Designing a minibinder against U8 snoRNA-decapping enzyme

The target was U8 snoRNA-decapping enzyme from Phlebobranchia.

Target sequence: GYRHAAHALIYCKMAPSNEKMKHAVMMQLRFDGTLGFPGGFVDGGENLENGLNRELYEEIGLTQANHFTETDYFGSWYHEHIRLMDHFYVKKLTENDFVKLENRTLECHDWGGETMGIIRVPLQKSSKNPNFYSLSQFFQHNFIGNAKHQLIQVLVEKNILPAVDVQDASVNLIN

Starting binder sequence: MRKKIFEFIDLDGEPRTLYIEDKQLYMRDSDGNEYEQAEKKGSAFKFELSNGFIIKIPEEKLER

Folding the sequences together gives this model.
């Protein structure tokens, strides 16, 4: 059989008064210097959402009020060579709940040994540089597994950024 | 000893470097100005930026 993992992208829409950032998307900075999403392996007797919610409680302090359900399922990636199925979920929170979650991360009892911190994906146009320069630089960091592809797909599929802007940011770093 | 942990471009387009020295978090901008921001108490250091960057480092990992 396959091993199963579940990971989550959590985002929110920012208040209109935030002229620089329209959305916030949460990612983790890992001790190996890579970027990823919170989550982990799901035990063989555990359903995917329960396993995901357990990992998110341990890693970022997610509480039952914001638990993931089947309706948050986004897609799965198959890594045939290592027999791994990675199930990806996406949930939109209110800005208030997103910020509360960021603040609770430091108070998690079992904040993962692999995670150094959390960061917002830089989704705003730079005030000093054209277009989405900060996002272009962000895409040049190392991402664990499929995290970069997962981020790019969600940004487009959930209409967080127009597809053309995501594409331009991912291919035109130096320009 | 100074250890670089992350480089990024903030929301204003400024390059930033995050590093650890003497169990404290520091941030340096492209002009070399340094900023110290750390949690006063607890088992973790917290550094917040306009982009919501938050870092938690258990003390035992600082001494590896």
């Amino acid at each position: 059989g396959y091993r199963h993992a579940a990971h989550a992208l959590i985002y929110c829409k920012m208040a209109p008064s935030n002229e620089k950032m329209k959305h916030a998307v949460m990612m983790q900075l890992r001790f190996d210097g890579t970027l990823g999403f919170p989550g982990g392996f799901v035990d063989g007797g555990e359903n995917l959402e329960n396993g995901l919610n357990r990992e998110l409680y341990e890693e970022i302090g997610l509480t039952q009020a914001n638990h993931f359900t089947e309706t948050d399922y986004f897609g799965s990636w198959y890594h045939e060579h290592i027999r791994l199925m990675d199930h990806f979920y996406v949930k939109k929170l209110t800005e208030n709940d997103f910020v509360k979650l960021e603040n609770r991360t430091l108070e998690c009892h079992d904040w993962g040994g692999e995670t150094m911190g959390i960061i917002r994906v830089p989704l705003q146009k730079s005030s000093k540089n054209p277009n989405f320069y900060s996002l272009s630089q962000f895409f040049q960091h190392n991402f664990i597994g499929n995290a970069k592809h997962q981020l790019i797909q969600v940004l487009v599929e959930k209409n967080i950024l127009p597809a053309v802007d995501v594409q331009d940011a991912s291919v035109n770093l130096i320009n | 000893m100074r250890k670089k942990i992350f480089e990024f471009i903030d929301l204003d387009g400024e390059p930033r470097t995050l590093y650890i020295e003497d169990k404290q978090l520091y941030m340096r901008d492209s002009d070399g100005n340094e900023y110290e921001q750390a949690e006063k108490k607890g088992s973790a250091f917290k550094f917040e930026l306009s982009n919501g960057f938050i870092i938690k480092i258990p003390e035992e990992k600082l001494e590896r």

All structures and binding effects described here were computed rather than measured, and the predictions may be mistaken.

In the first round, our calculations indicated that I54V with I55Y disfavored complex formation. These mutations shortened one side chain and enlarged its neighbor on the binder's sixth strand. Neither the starting design nor the variant could be placed reliably on the target, so contacts offered no explanation.

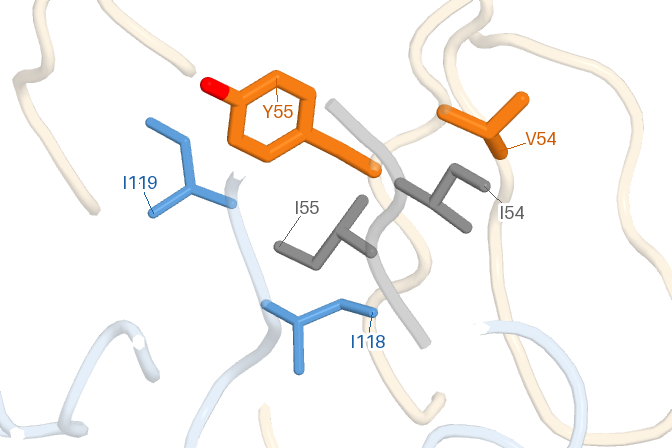
I54V and I55Y near target Ile118 and Ile119, with the old binder overlaid on the new pose, old side chains gray, new ones orange and target residues blue. Throughout, dashed lines are the polar contacts of just the one model drawn; a bond that most other predictions lack is treated as absent in the text.

For I55T with I57T, predicted binding moved downward from the starting design. Threonine kept isoleucine's branched shape but made the sixth strand more polar. Again no dependable pose emerged, and the starting design was retained.

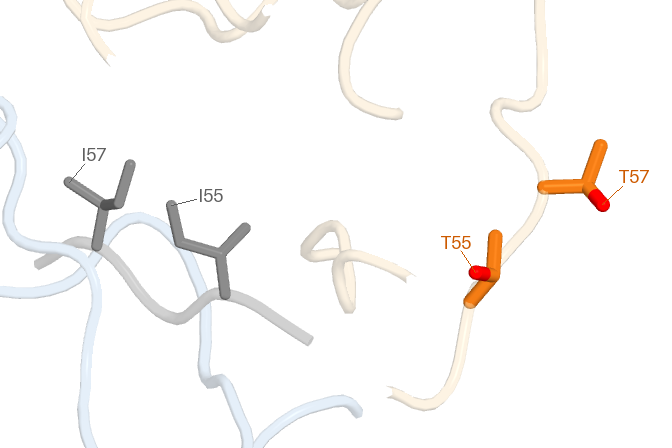
I55T and I57T, with no target residue close enough to draw.

With F6I, I9F and D12E, predicted binding improved, and a credible pose appeared. On the binder's first strand, Ile6 lay against target Leu29, Gly33 and His141, and Phe9 against target Gln137. In the adjoining loop, Glu12 hydrogen-bonded to target Ser126 and Ser127. The credit could not be divided, and all three were carried forward.

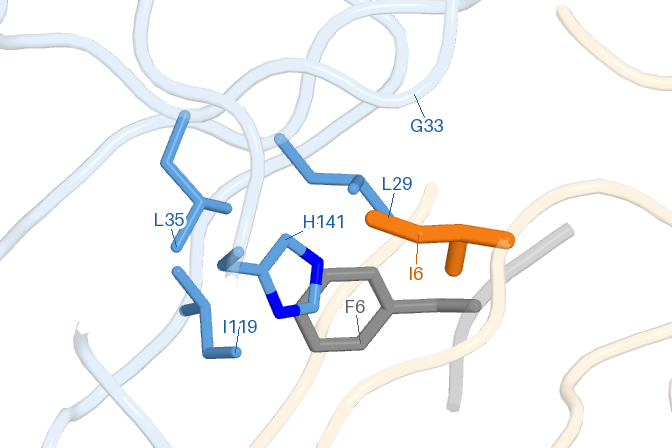
F6I beside target Leu29, Gly33 and His141.

Predicted binding after E12D and I57M was weaker than for the best design so far, and the pose became uncertain. The shorter aspartate may have fallen short of the two target serines. Methionine, meanwhile, put a flexible chain where branched Ile57 had rested on target Met116.

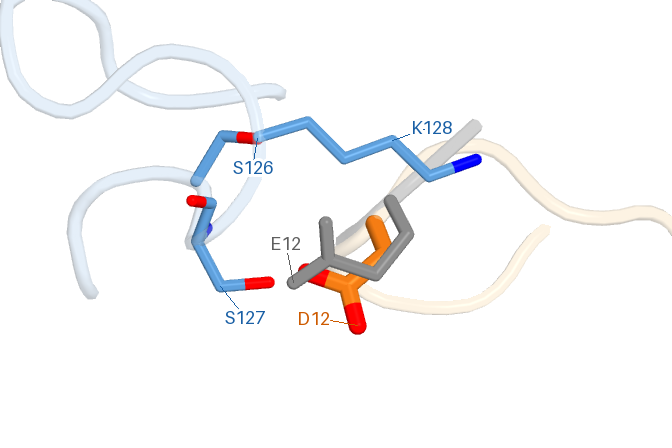
E12D overlaid on the earlier pose, near target Ser126, Ser127 and Lys128.

The variant carrying L11F and P58E had lower predicted affinity and no settled pose. Binder Leu11 had touched target Pro122 and Gln124, where a rigid ring may have fitted poorly. Binder Pro58 had lain against target Trp111, a nonpolar contact that glutamate would be unlikely to reproduce.

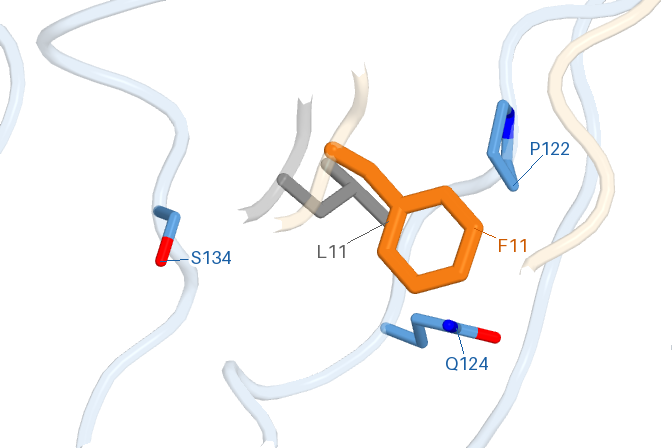
L11F overlaid on the earlier pose, near target Pro122, Gln124 and Ser134.

F53V with P58V left a weaker binder in the calculations, again without a reliable pose. Binder Phe53 had covered a hydrophobic patch formed by target Ile119, Val121, Pro122 and Phe138. Valine was probably too small to span it, although losing Pro58 beside target Trp111 could also have mattered.

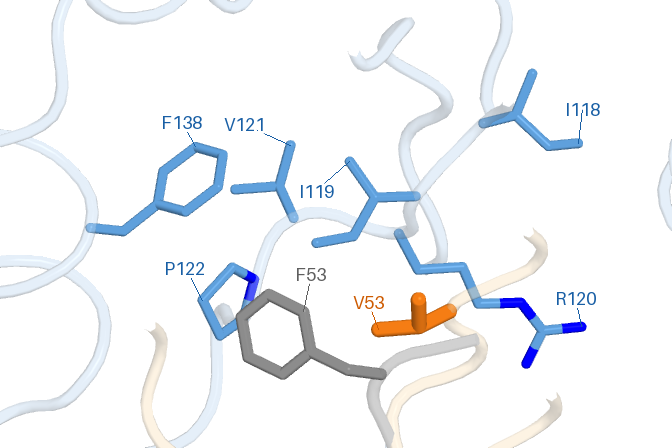
F53V near target Ile119, Val121, Pro122 and Phe138.

Our calculations indicated that F8W with A44R strongly disfavored complex formation. Binder Phe8 had contacted target His141, and binder Ala44 had sat against target Leu106. Both replacements added bulk, and arginine also brought charge to a nonpolar contact. Crowding was plausible, but the variant gave no trustworthy pose to confirm it.

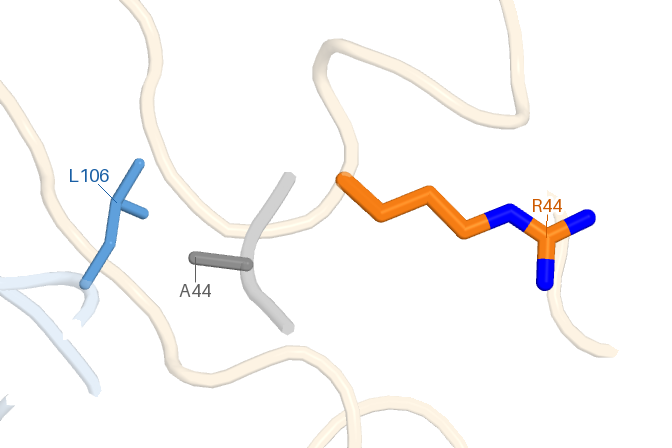
A44R overlaid on the earlier pose, near target Leu106.

For D10I with K56R, predicted binding moved sharply upward, and both were kept. Binder Arg56 preserved lysine's hydrogen bond to target Asn103 and its backbone pairing with target Ile118, while adding contact with target Glu102. Binder Asp10 had grazed target Ser134, whereas Ile10 lightly touched target Leu29, Ile119 and His141. Removing a charge near this largely nonpolar surface may have helped, though neighboring contacts also rearranged.

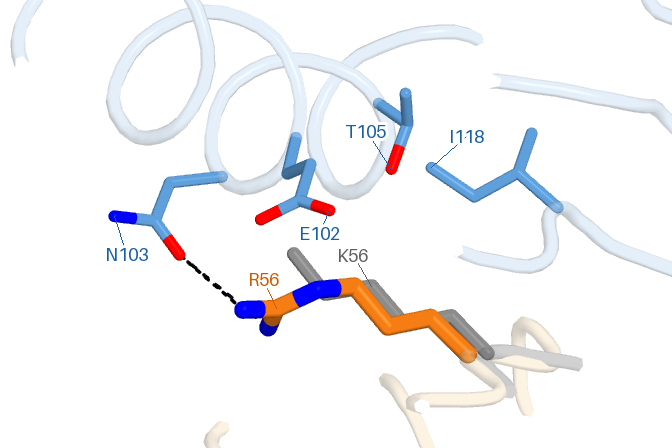
K56R beside target Glu102, Asn103 and Ile118.

With I55F and R56D, predicted binding weakened greatly and no pose was secure. Binder Ile55 had packed against target Ile119, where phenylalanine may have been too bulky. Aspartate at position 56 would have placed negative charge near target Glu102, inviting repulsion.

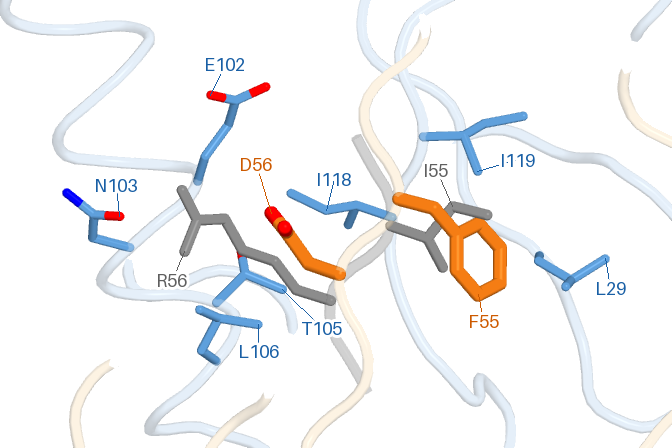
R56D and I55F near target Glu102, Asn103, Ile118 and Ile119.

Predicted binding after I6M, F8K and N51D was about the same. Binder Met6 kept isoleucine's contacts with target Phe31 and Met116 and added Leu29 and Gly33. Binder Lys8 gave up phenylalanine's contact with target Gly33, while Asp51 settled against target Phe132 and Tyr133, which went beyond asparagine's glancing contacts. Gains and losses may have canceled, and none of these mutations was kept.

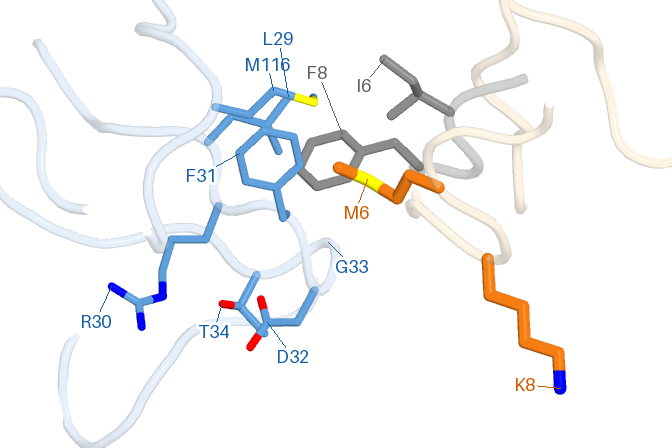
I6M and F8K near target Leu29, Phe31, Gly33 and Met116.

The variant carrying F8L and I54P had much lower predicted affinity and no dependable pose. Binder Ile54 had formed a backbone hydrogen bond with target Arg120, helping to join a strand from each protein. Proline lacks an amide hydrogen and distorts strands, which made it a likelier cause than replacing Phe8 beside target Gly33.

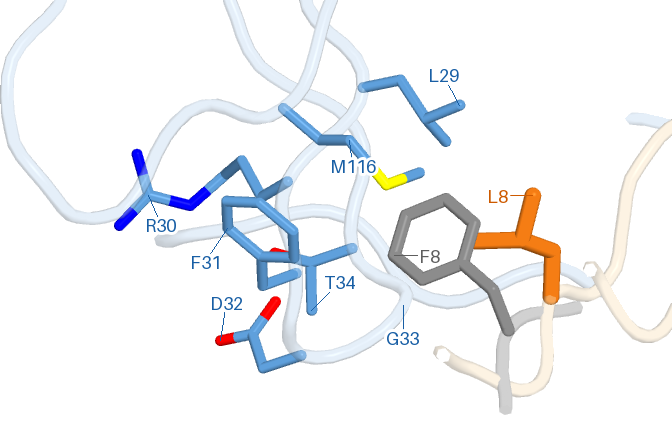
F8L overlaid on the earlier pose, near target Leu29, Phe31 and Gly33.

E7W with R56T left a stronger binder in the calculations, and both were carried forward. Binder Glu7 had made no consistent contact, but in a shifted pose Trp7 spread across target Leu29, Gly33, Leu35, Ile119 and His141. Its broad ring seemed well suited to that mostly nonpolar patch. Binder Thr56 lost arginine's side-chain contacts yet kept the backbone pairing with target Ile118, suggesting that those contacts were dispensable in this pose.

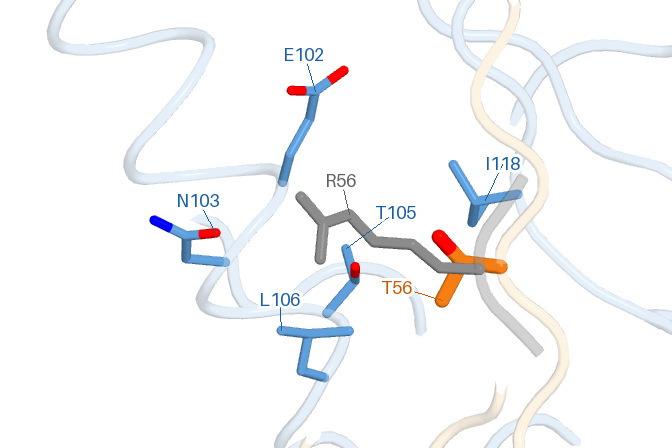
R56T beside target Glu102, Asn103 and Ile118.

Our calculations indicated that I54E with K61T strongly disfavored complex formation, leaving the pose unresolved. Binder Lys61 had hydrogen-bonded to the backbone of target Gly112 and Thr115 and leaned on Met116, a reach threonine could hardly match. Glutamate also replaced the strand-favoring Ile54 that had packed against target Arg120.

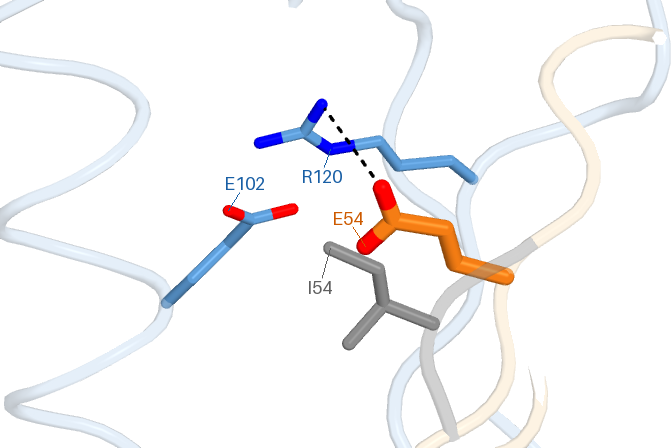
I54E near target Glu102 and Arg120.

For I54E with T56Q, predicted binding moved steeply downward. Binder Glu54 kept the backbone pairing and formed a salt bridge with target Arg120, but it also lay close to the like charge of target Glu102. Binder Gln56 stayed paired with target Ile118 and added packing there, while binder Ile10 lost its hold on target His141. Both variants containing Glu54 fared badly, suggesting that the salt bridge did not repay the repulsion and the loss of isoleucine.

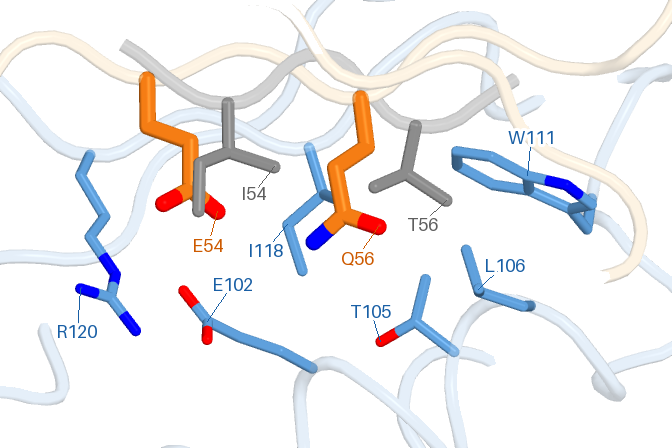
T56Q and I54E near target Glu102, Ile118 and Arg120.

With Y35K and S43L, predicted binding improved, and both joined the best design so far. Binder position 35 had no lasting target contact before or after. Binder Leu43 retained serine's backbone pairing with target Leu106 and traded a further hydrogen bond for packing against target Glu107. Binder Glu60 also gained contact with target Trp111. The extra packing may explain the gain, although an indirect effect of Lys35 remained possible.

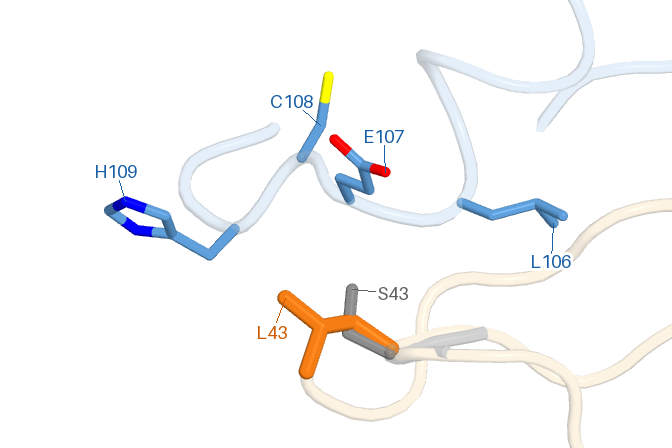
S43L beside target Leu106 and Glu107.

Predicted binding after G42K, F53W and K61I was far weaker. Binder Gly42 had brushed target Leu106, but Lys42 found no steady partner, and neighboring Leu43 lost its backbone pairing. Binder Trp53 reached target His141 while abandoning Pro122 and Tyr133. Binder Ile61 packed against target Phe31 and Met116 but could not supply lysine's hydrogen bonds. Several anchors thus changed together, and no single mutation could be blamed.

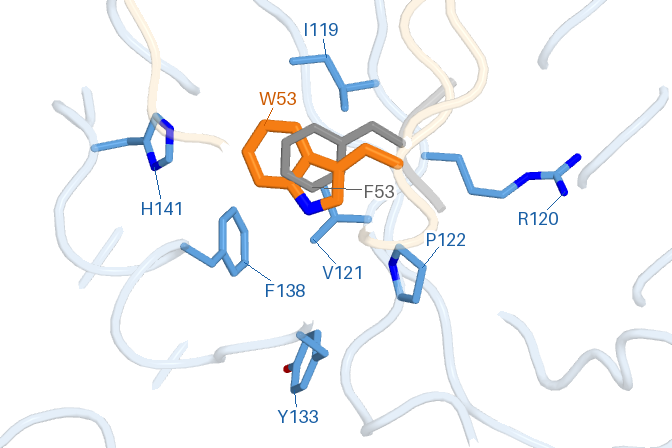
F53W among target Ile119, Val121, Pro122, Tyr133, Phe138 and His141.

The variant carrying G52V and P58V had much lower predicted affinity and could not be placed with confidence. Binder Gly52 had skimmed target Met21, Arg120 and Pro122, where a side chain may have lacked room or strained the backbone. Replacing Pro58 again altered the residue facing target Trp111, though that change was never tested alone.

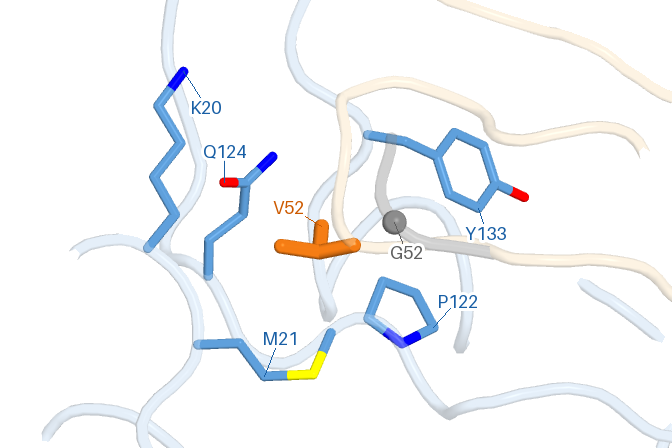
G52V near target Met21, Pro122 and Tyr133.

G42K with E60K left a weaker binder in the calculations. Despite its like charge near target Asp110, binder Glu60 had hydrogen-bonded to the backbone of target Asp110 and Trp111 and packed against the latter. Lys60 exchanged these contacts for a hydrogen bond to the backbone of target Cys108. Binder Lys42 again found no partner, and Ile55 slipped off target Ile119. Relieving the repulsion apparently did not offset these losses.

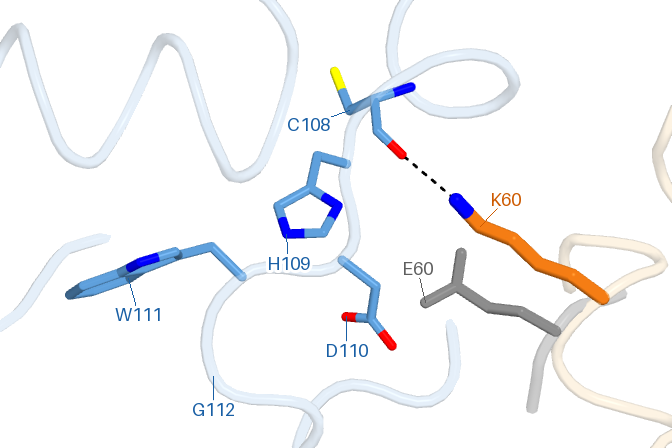
E60K near target Cys108, Asp110 and Trp111.

The best design overall combined F6I, E7W, I9F, D10I, D12E, Y35K, S43L and K56T. It had a confidently modeled interface and was predicted to bind far better than the starting design.

Final binder sequence: MRKKIIWFFILEGEPRTLYIEDKQLYMRDSDGNEKEQAEKKGLAFKFELSNGFIITIPEEKLER

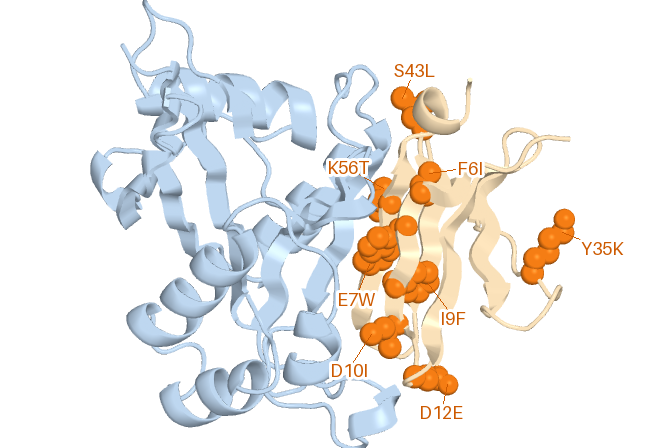
The final complex, with the target pale blue, the binder pale orange and side chains that differ from the start as orange spheres.

The predictions favored a binder whose sixth strand paired with target Ile118 and Arg120 through positions 56 and 54, with hydrophobic side chains alongside. Binder Phe53 covered the patch around target Val121 and Phe138, Ile55 met target Ile119, and Ile6 and Ile57 met target Met116. A large aromatic at binder position 7 suited the patch around target Leu29 and Leu35, with nonpolar Ile10 beside target His141. At the edges, the favored designs had Leu43 and a small Ala44 by target Leu106, Pro58 against target Trp111, and Glu60 and Lys61 bonded to the backbone of the surrounding target loop.

The calculations argued against proline in the paired strand, acidic residues at binder positions 54 and 56 near target Glu102, replacing binder Gly42 or Gly52, resizing Phe53, and shortening Lys61. Because every mutation was tested in combination, these preferences remained inferences about individual positions.